# An antibody Fv against the B5 domain of phenylalanine–tRNA ligase

The starting design is an antibody Fv modelled with both chains against a largely loop-built surface on the B5 domain of the Mesomycoplasma hyopneumoniae phenylalanine–tRNA ligase beta subunit. All structures and binding effects here come from computation, not measurement.

Target sequence: SKKTFLDLNYNELKEILGLELSQEDISKTNLILEKIGYNFDNTSFSPPFYRVDIEFFADYAADFLRFYGLEKLKD

Starting design: VH: EVQLVQSGAEVKKPGASVKVSCKASGYHFTGLPIHWVRQAPGQGLEWIGGIRPSDGETKYRRKFQGRVTMTADTSTSTVYMELSSLRSEDTAVYYCTRGTAASFYSLFFYWGQGTLVTVSS VL: DVQVTQSPSSLSASVGDRVTITCRSSQSLLDSYGKNKLSWYLHKPGKAPQLLIYGASNKASGVPDRFSGSGSGTDFTLTISSLQPEDFATYYCLQFYDDVHTFGQGTKVEIK

Numbering is sequential along each chain, without an antibody scheme. Target Phe56 lies among heavy Leu107 and light Lys35, Lys37, Tyr54 and Phe96. Salt bridges join heavy Arg98 to target Asp7, light Lys35 to target Asp59, and light Lys37 to target Glu55.

## 1. Light Ser61 to Met

Light Ser61, in CDR-L2, rests against target Glu12. With Met, predicted binding is about the same, and the starting design remains the running best. The longer side chain also reaches target Asn9, but that contact appears to add little.

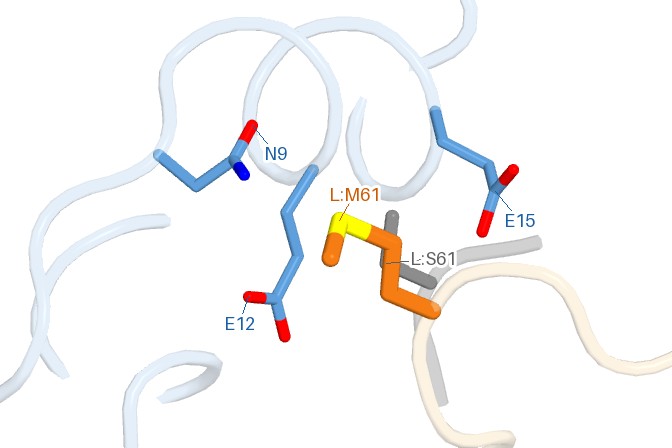
Light Ser61 to Met, with the old side chain gray, the new one orange, and target Asn9, Glu12 and Glu15 blue. In every panel, a dashed line is a polar contact in that particular model; only those that persist from model to model count as bonds in the text.

## 2. Light Lys35 to Asp

Besides pairing with target Asp59 and touching Phe56, this CDR-L1 lysine hydrogen-bonds to the backbone of target Asp53. The replacement is predicted to weaken binding and is dropped. The variant cannot be placed reliably, but an acid facing target Asp59 would probably turn attraction into repulsion.

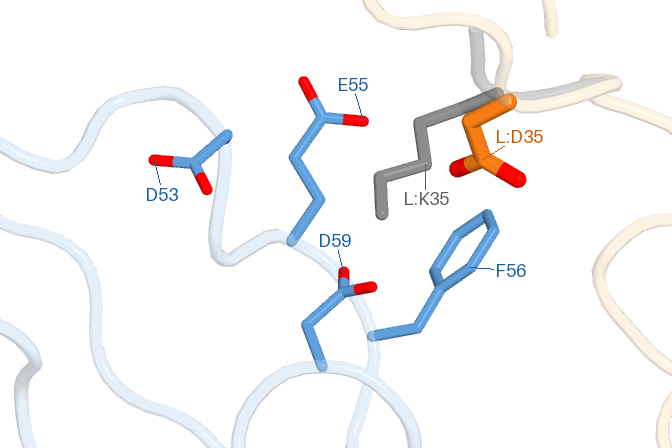
Light Lys35 to Asp, overlaid on the earlier pose, with target Asp53, Glu55, Phe56 and Asp59.

## 3. Heavy Tyr110 to Asn

Heavy Tyr110, in CDR-H3, only grazes target Asp7. The Asn variant is a poorer predicted binder and is set aside. Its position is uncertain, and so faint a contact does not explain the loss; the ring may help support the loop.

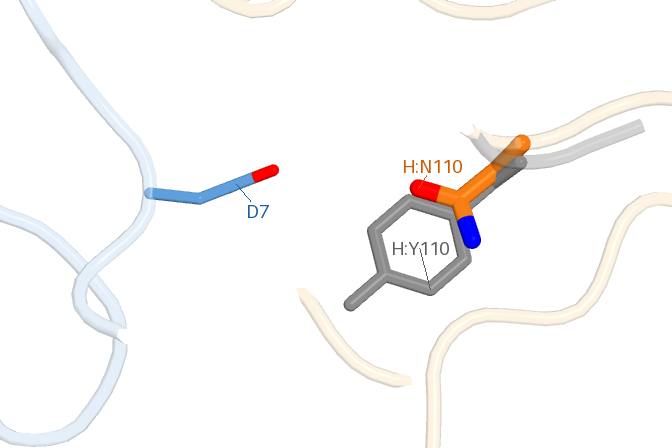
Heavy Tyr110 to Asn, with target Asp7.

## 4. Light Lys35 to Tyr

This step exchanges the lysine touching target Asp53, Phe56 and Asp59 for an aromatic residue. The predicted effect is negative, so Lys stays. No dependable pose emerges. Since neutral Tyr also does worse, losing the positive charge may matter even without added repulsion.

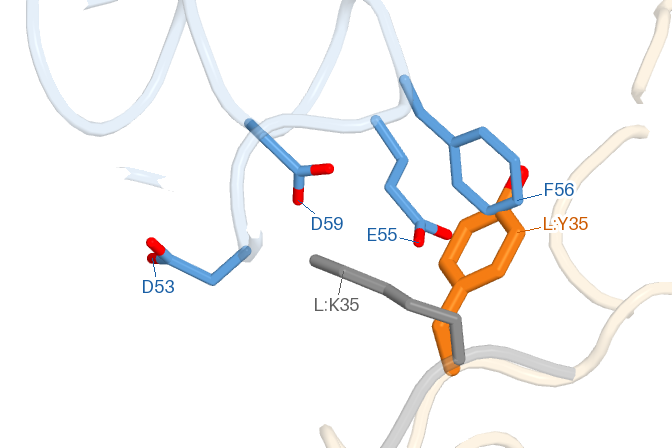
Light Lys35 to Tyr, overlaid on the earlier pose, with target Asp53, Glu55, Phe56 and Asp59.

## 5. Heavy Gly31 to Arg

Heavy Gly31, in CDR-H1, has no consistent contact with the target. Arg is predicted to strengthen binding, and this variant becomes the running best. The new side chain lies against target Phe5, forms a salt bridge with target Asp41 and hydrogen-bonds to target Ser44. Its long stem and charged tip probably suit this mixed aromatic and polar patch.

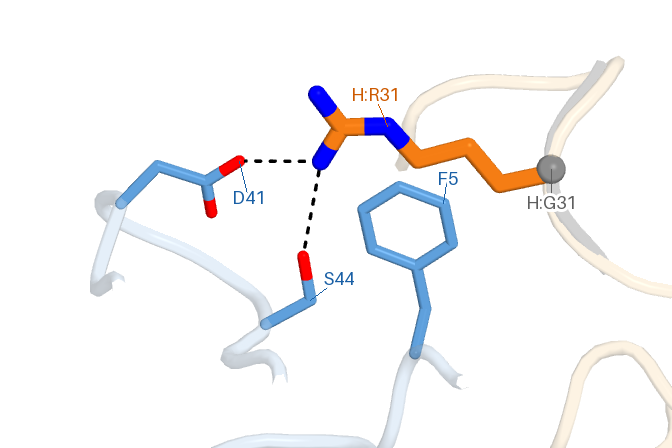
Heavy Gly31 to Arg, with target Phe5, Asp41 and Ser44.

## 6. Light Phe96 to Ala

Light Phe96, in CDR-L3, meets target Phe56. By the model, the Ala variant is less likely to bind, and it is not kept. Ala makes no lasting target contact. Elsewhere, heavy Glu57 gains a salt bridge to target Lys2 and heavy Tyr105 reaches target Phe56, apparently without making up for the missing ring.

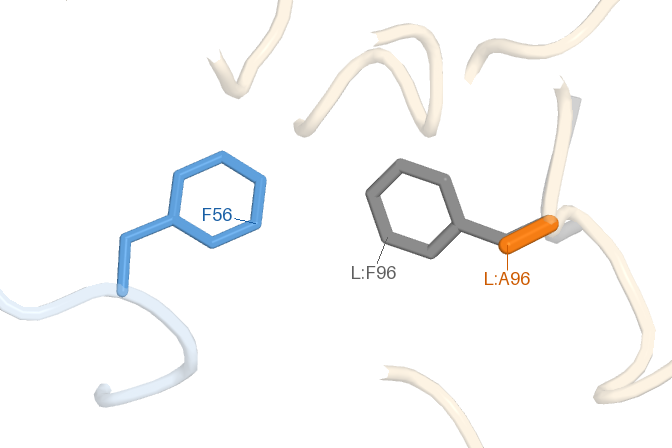
Light Phe96 to Ala, with target Phe56.

## 7. Heavy Thr100 to Phe and light Tyr33 to Asp

Heavy Thr100, in CDR-H3, brushes target Phe5, Leu6 and Asp7, while light Tyr33, in CDR-L1, lies against target Val52 and Asp53. The pair gives a far poorer predicted binder and is discarded. With no trustworthy pose, the cause is open: Phe may crowd the interface, the new Asp may repel target Asp53, or both.

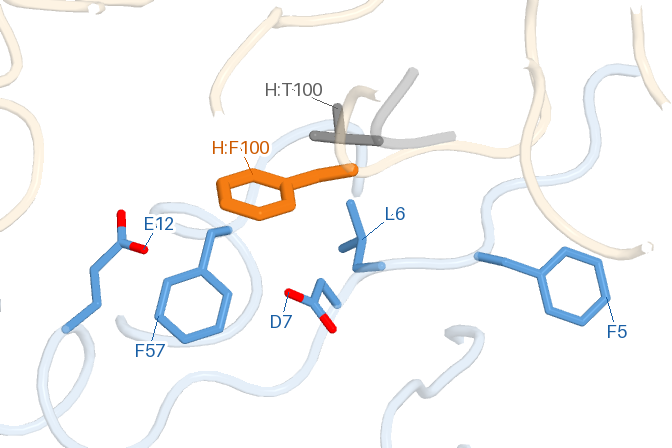
Heavy Thr100 to Phe, with target Phe5, Leu6, Asp7, Glu12 and Phe57.

## 8. Heavy Arg31 to Leu and light Asn36 to Tyr

Heavy Arg31 engages target Phe5, Asp41 and Ser44; light Asn36, in CDR-L1, just reaches target Phe56. The predicted effect is strongly negative, and the running best stands. The model settles on no clear placement. Leu cannot make arginine's polar contacts and Tyr may be too bulky, but their effects cannot be separated.

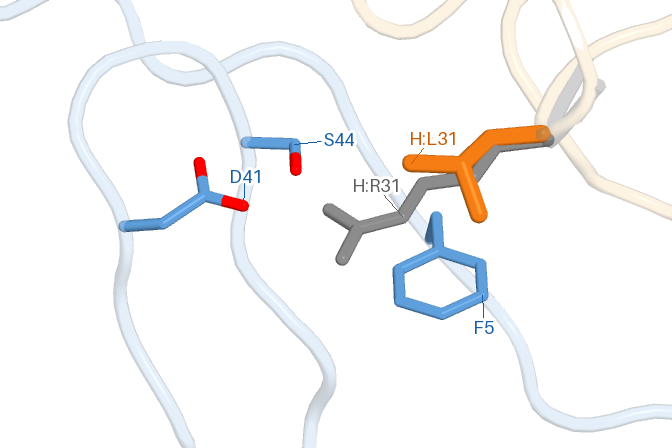
Heavy Arg31 to Leu, overlaid on the earlier pose, with target Phe5, Asp41 and Ser44.

## 9. Heavy Leu107 to Asn and light Gly55 to Phe

Heavy Leu107, in CDR-H3, sits against target Phe56, which light Gly55, in CDR-L2, touches lightly. Together the replacements are predicted to weaken binding greatly, and neither is kept. The pose is unresolved. Added polarity at one position or added bulk at the other could disturb the pocket around the target ring.

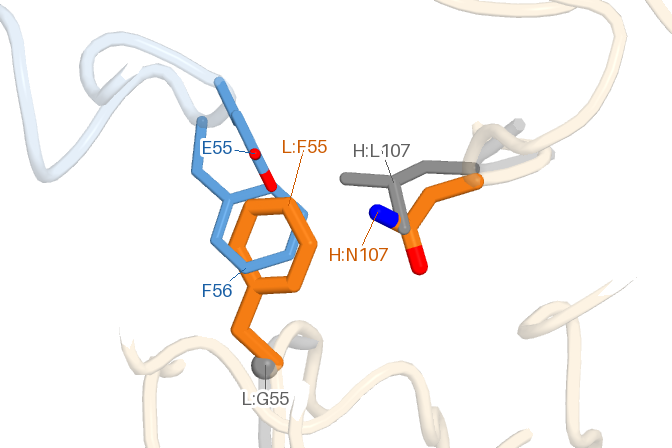
Heavy Leu107 to Asn and light Gly55 to Phe, overlaid on the earlier pose, with target Glu55 and Phe56.

## 10. Heavy Arg31 to Lys and light Gly55 to Asn

This step changes the arginine contacting target Phe5, Asp41 and Ser44, and the glycine skirting target Phe56. The variant is much less likely to bind, by the model, and is dropped. It has no reliable placement. Lys keeps the charge but may miss arginine's hydrogen-bond geometry. Alternatively, light position 55 may lack room for a side chain, which would also fit step 9.

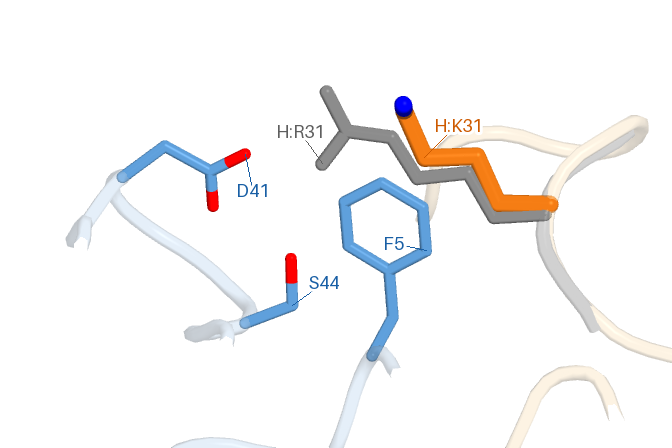
Heavy Arg31 to Lys, overlaid on the earlier pose, with target Phe5, Asp41 and Ser44.

## 11. Heavy Leu107 to Pro

Here the CDR-H3 leucine against target Phe56 changes alone. The result is a far better predicted binder and the new running best. Pro keeps that contact, while light Lys35 gains packing against target Asp59 and loses it against target Phe56. These small shifts hardly explain so large a gain; proline's restricted backbone may hold the loop in a favorable shape.

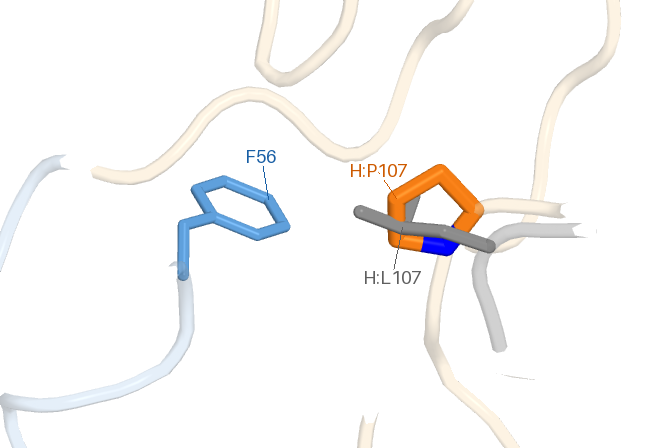
Heavy Leu107 to Pro, with target Phe56.

## 12. Light Asn58 to Val

Light Asn58, in CDR-L2, leans on Ala58 in a target helix. Predicted binding is essentially unchanged with Val, so Asn stays. Val touches the same alanine, suggesting that filling this space matters more than polarity. Light Lys35 loses contact with target Glu55, at no evident net cost.

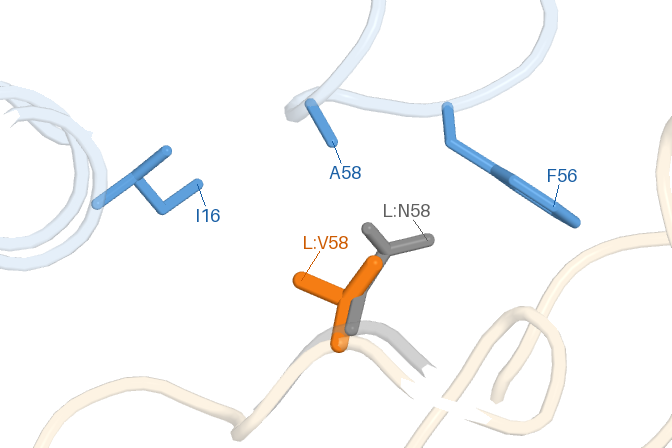
Light Asn58 to Val, with target Ile16, Phe56 and Ala58.

## 13. Light Tyr54 to Thr

This framework tyrosine lies against target Phe56 and Ala58, and hydrogen-bonds to target Glu12 and the target Ala58 backbone. Thr is predicted to weaken binding sharply and is not carried forward. Although the resulting pose is uncertain, Thr is probably too short to supply the same packing and hydrogen bonds.

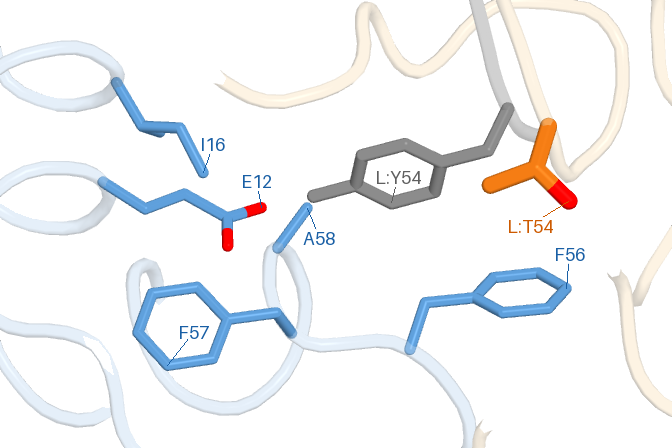
Light Tyr54 to Thr, with target Glu12, Ile16, Phe56, Phe57 and Ala58.

## 14. Light Lys35 to Asn

In the running best, light Lys35 lies along target Glu55 and Asp59, forming a salt bridge with the latter. Asn has a large negative predicted effect, and Lys is retained. Asn hydrogen-bonds to target Glu55 and touches target Phe56, but the salt bridge is gone. Asp, Tyr and Asn all remove the positive charge, the likeliest shared cause of their losses.

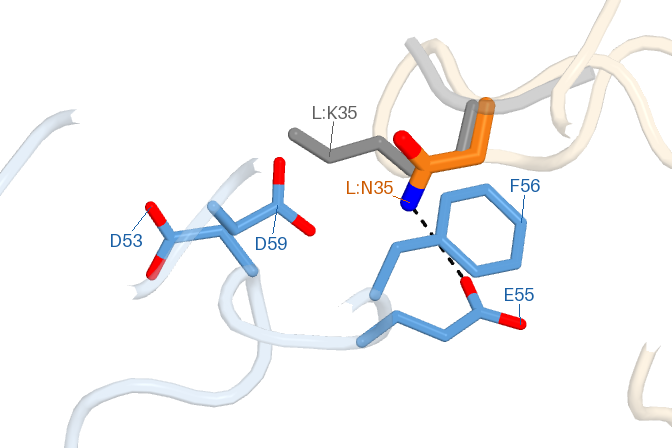
Light Lys35 to Asn, with target Asp53, Glu55, Phe56 and Asp59.

## 15. Light Asn58 to Ser

The asparagine resting on target Ala58 gives way to a smaller polar residue. This variant is a poorer predicted binder, leaving the running best unchanged. Ser scarcely reaches the alanine. Given that Val is tolerated, the position seems to need enough bulk to maintain contact.

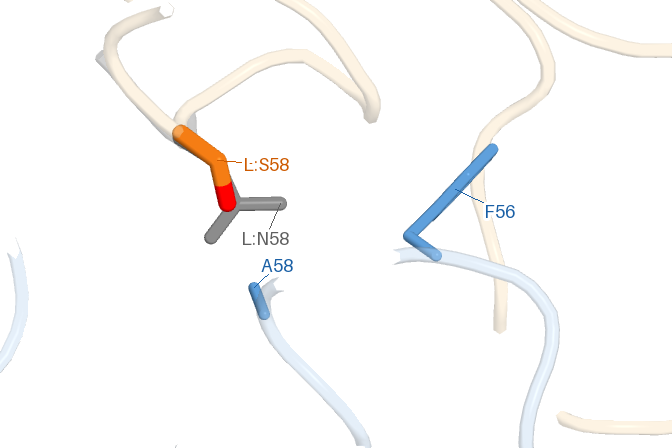
Light Asn58 to Ser, with target Phe56 and Ala58.

## 16. Heavy Ala102 to Ser and light Tyr33 to His

Heavy Ala102, in CDR-H3, shares a backbone-to-backbone hydrogen bond with target Phe5, and light Tyr33 covers target Val52 and Asp53. The predicted effect is positive, and both replacements enter the running best. Ser keeps the backbone bond, adds another hydrogen bond to the target Phe5 backbone and nestles against that residue, as heavy Leu32 now does too. His preserves tyrosine's contacts. The closer fit around target Phe5 may explain the gain, but neither replacement is tested alone.

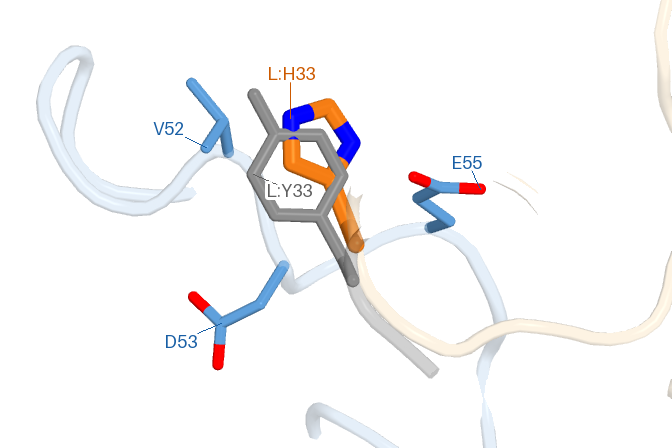
Light Tyr33 to His, with target Val52, Asp53 and Glu55.

## The final design and what the target favors

The overall best carries heavy Gly31 to Arg, Ala102 to Ser and Leu107 to Pro, plus light Tyr33 to His. It is a far better predicted binder than the start, with a confidently modelled interface.

Final design: VH: EVQLVQSGAEVKKPGASVKVSCKASGYHFTRLPIHWVRQAPGQGLEWIGGIRPSDGETKYRRKFQGRVTMTADTSTSTVYMELSSLRSEDTAVYYCTRGTASSFYSPFFYWGQGTLVTVSS VL: DVQVTQSPSSLSASVGDRVTITCRSSQSLLDSHGKNKLSWYLHKPGKAPQLLIYGASNKASGVPDRFSGSGSGTDFTLTISSLQPEDFATYYCLQFYDDVHTFGQGTKVEIK

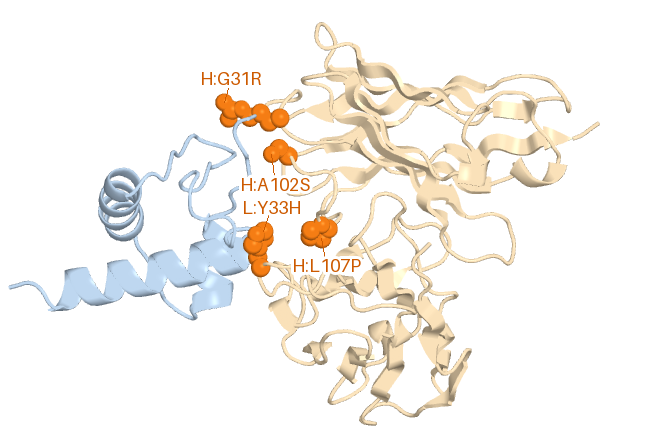
The whole final complex, with the target pale blue, the binder pale orange and side chains that differ from the start as orange spheres.

The predictions favor enclosing target Phe56 with aromatic rings at light 54 and 96 and proline at heavy 107. They also favor positive charges facing the target's acids: Lys at light 35 for target Asp59, and Arg at heavy 31 for target Asp41. Light Lys37 and heavy Arg98 fit this pattern, though neither is varied. Light 58 appears to need the bulk of Asn or Val, and Ser at heavy 102 with His at light 33 is favored as a pair.

By the model, the changes to avoid are removing the positive charge at light 35, shrinking light 54, 58 or 96, and exchanging heavy Tyr110 for Asn. Bulk at heavy 100 or light 36, an acid at light 33 and a side chain at light 55 are also suspect, though that evidence comes only from paired replacements.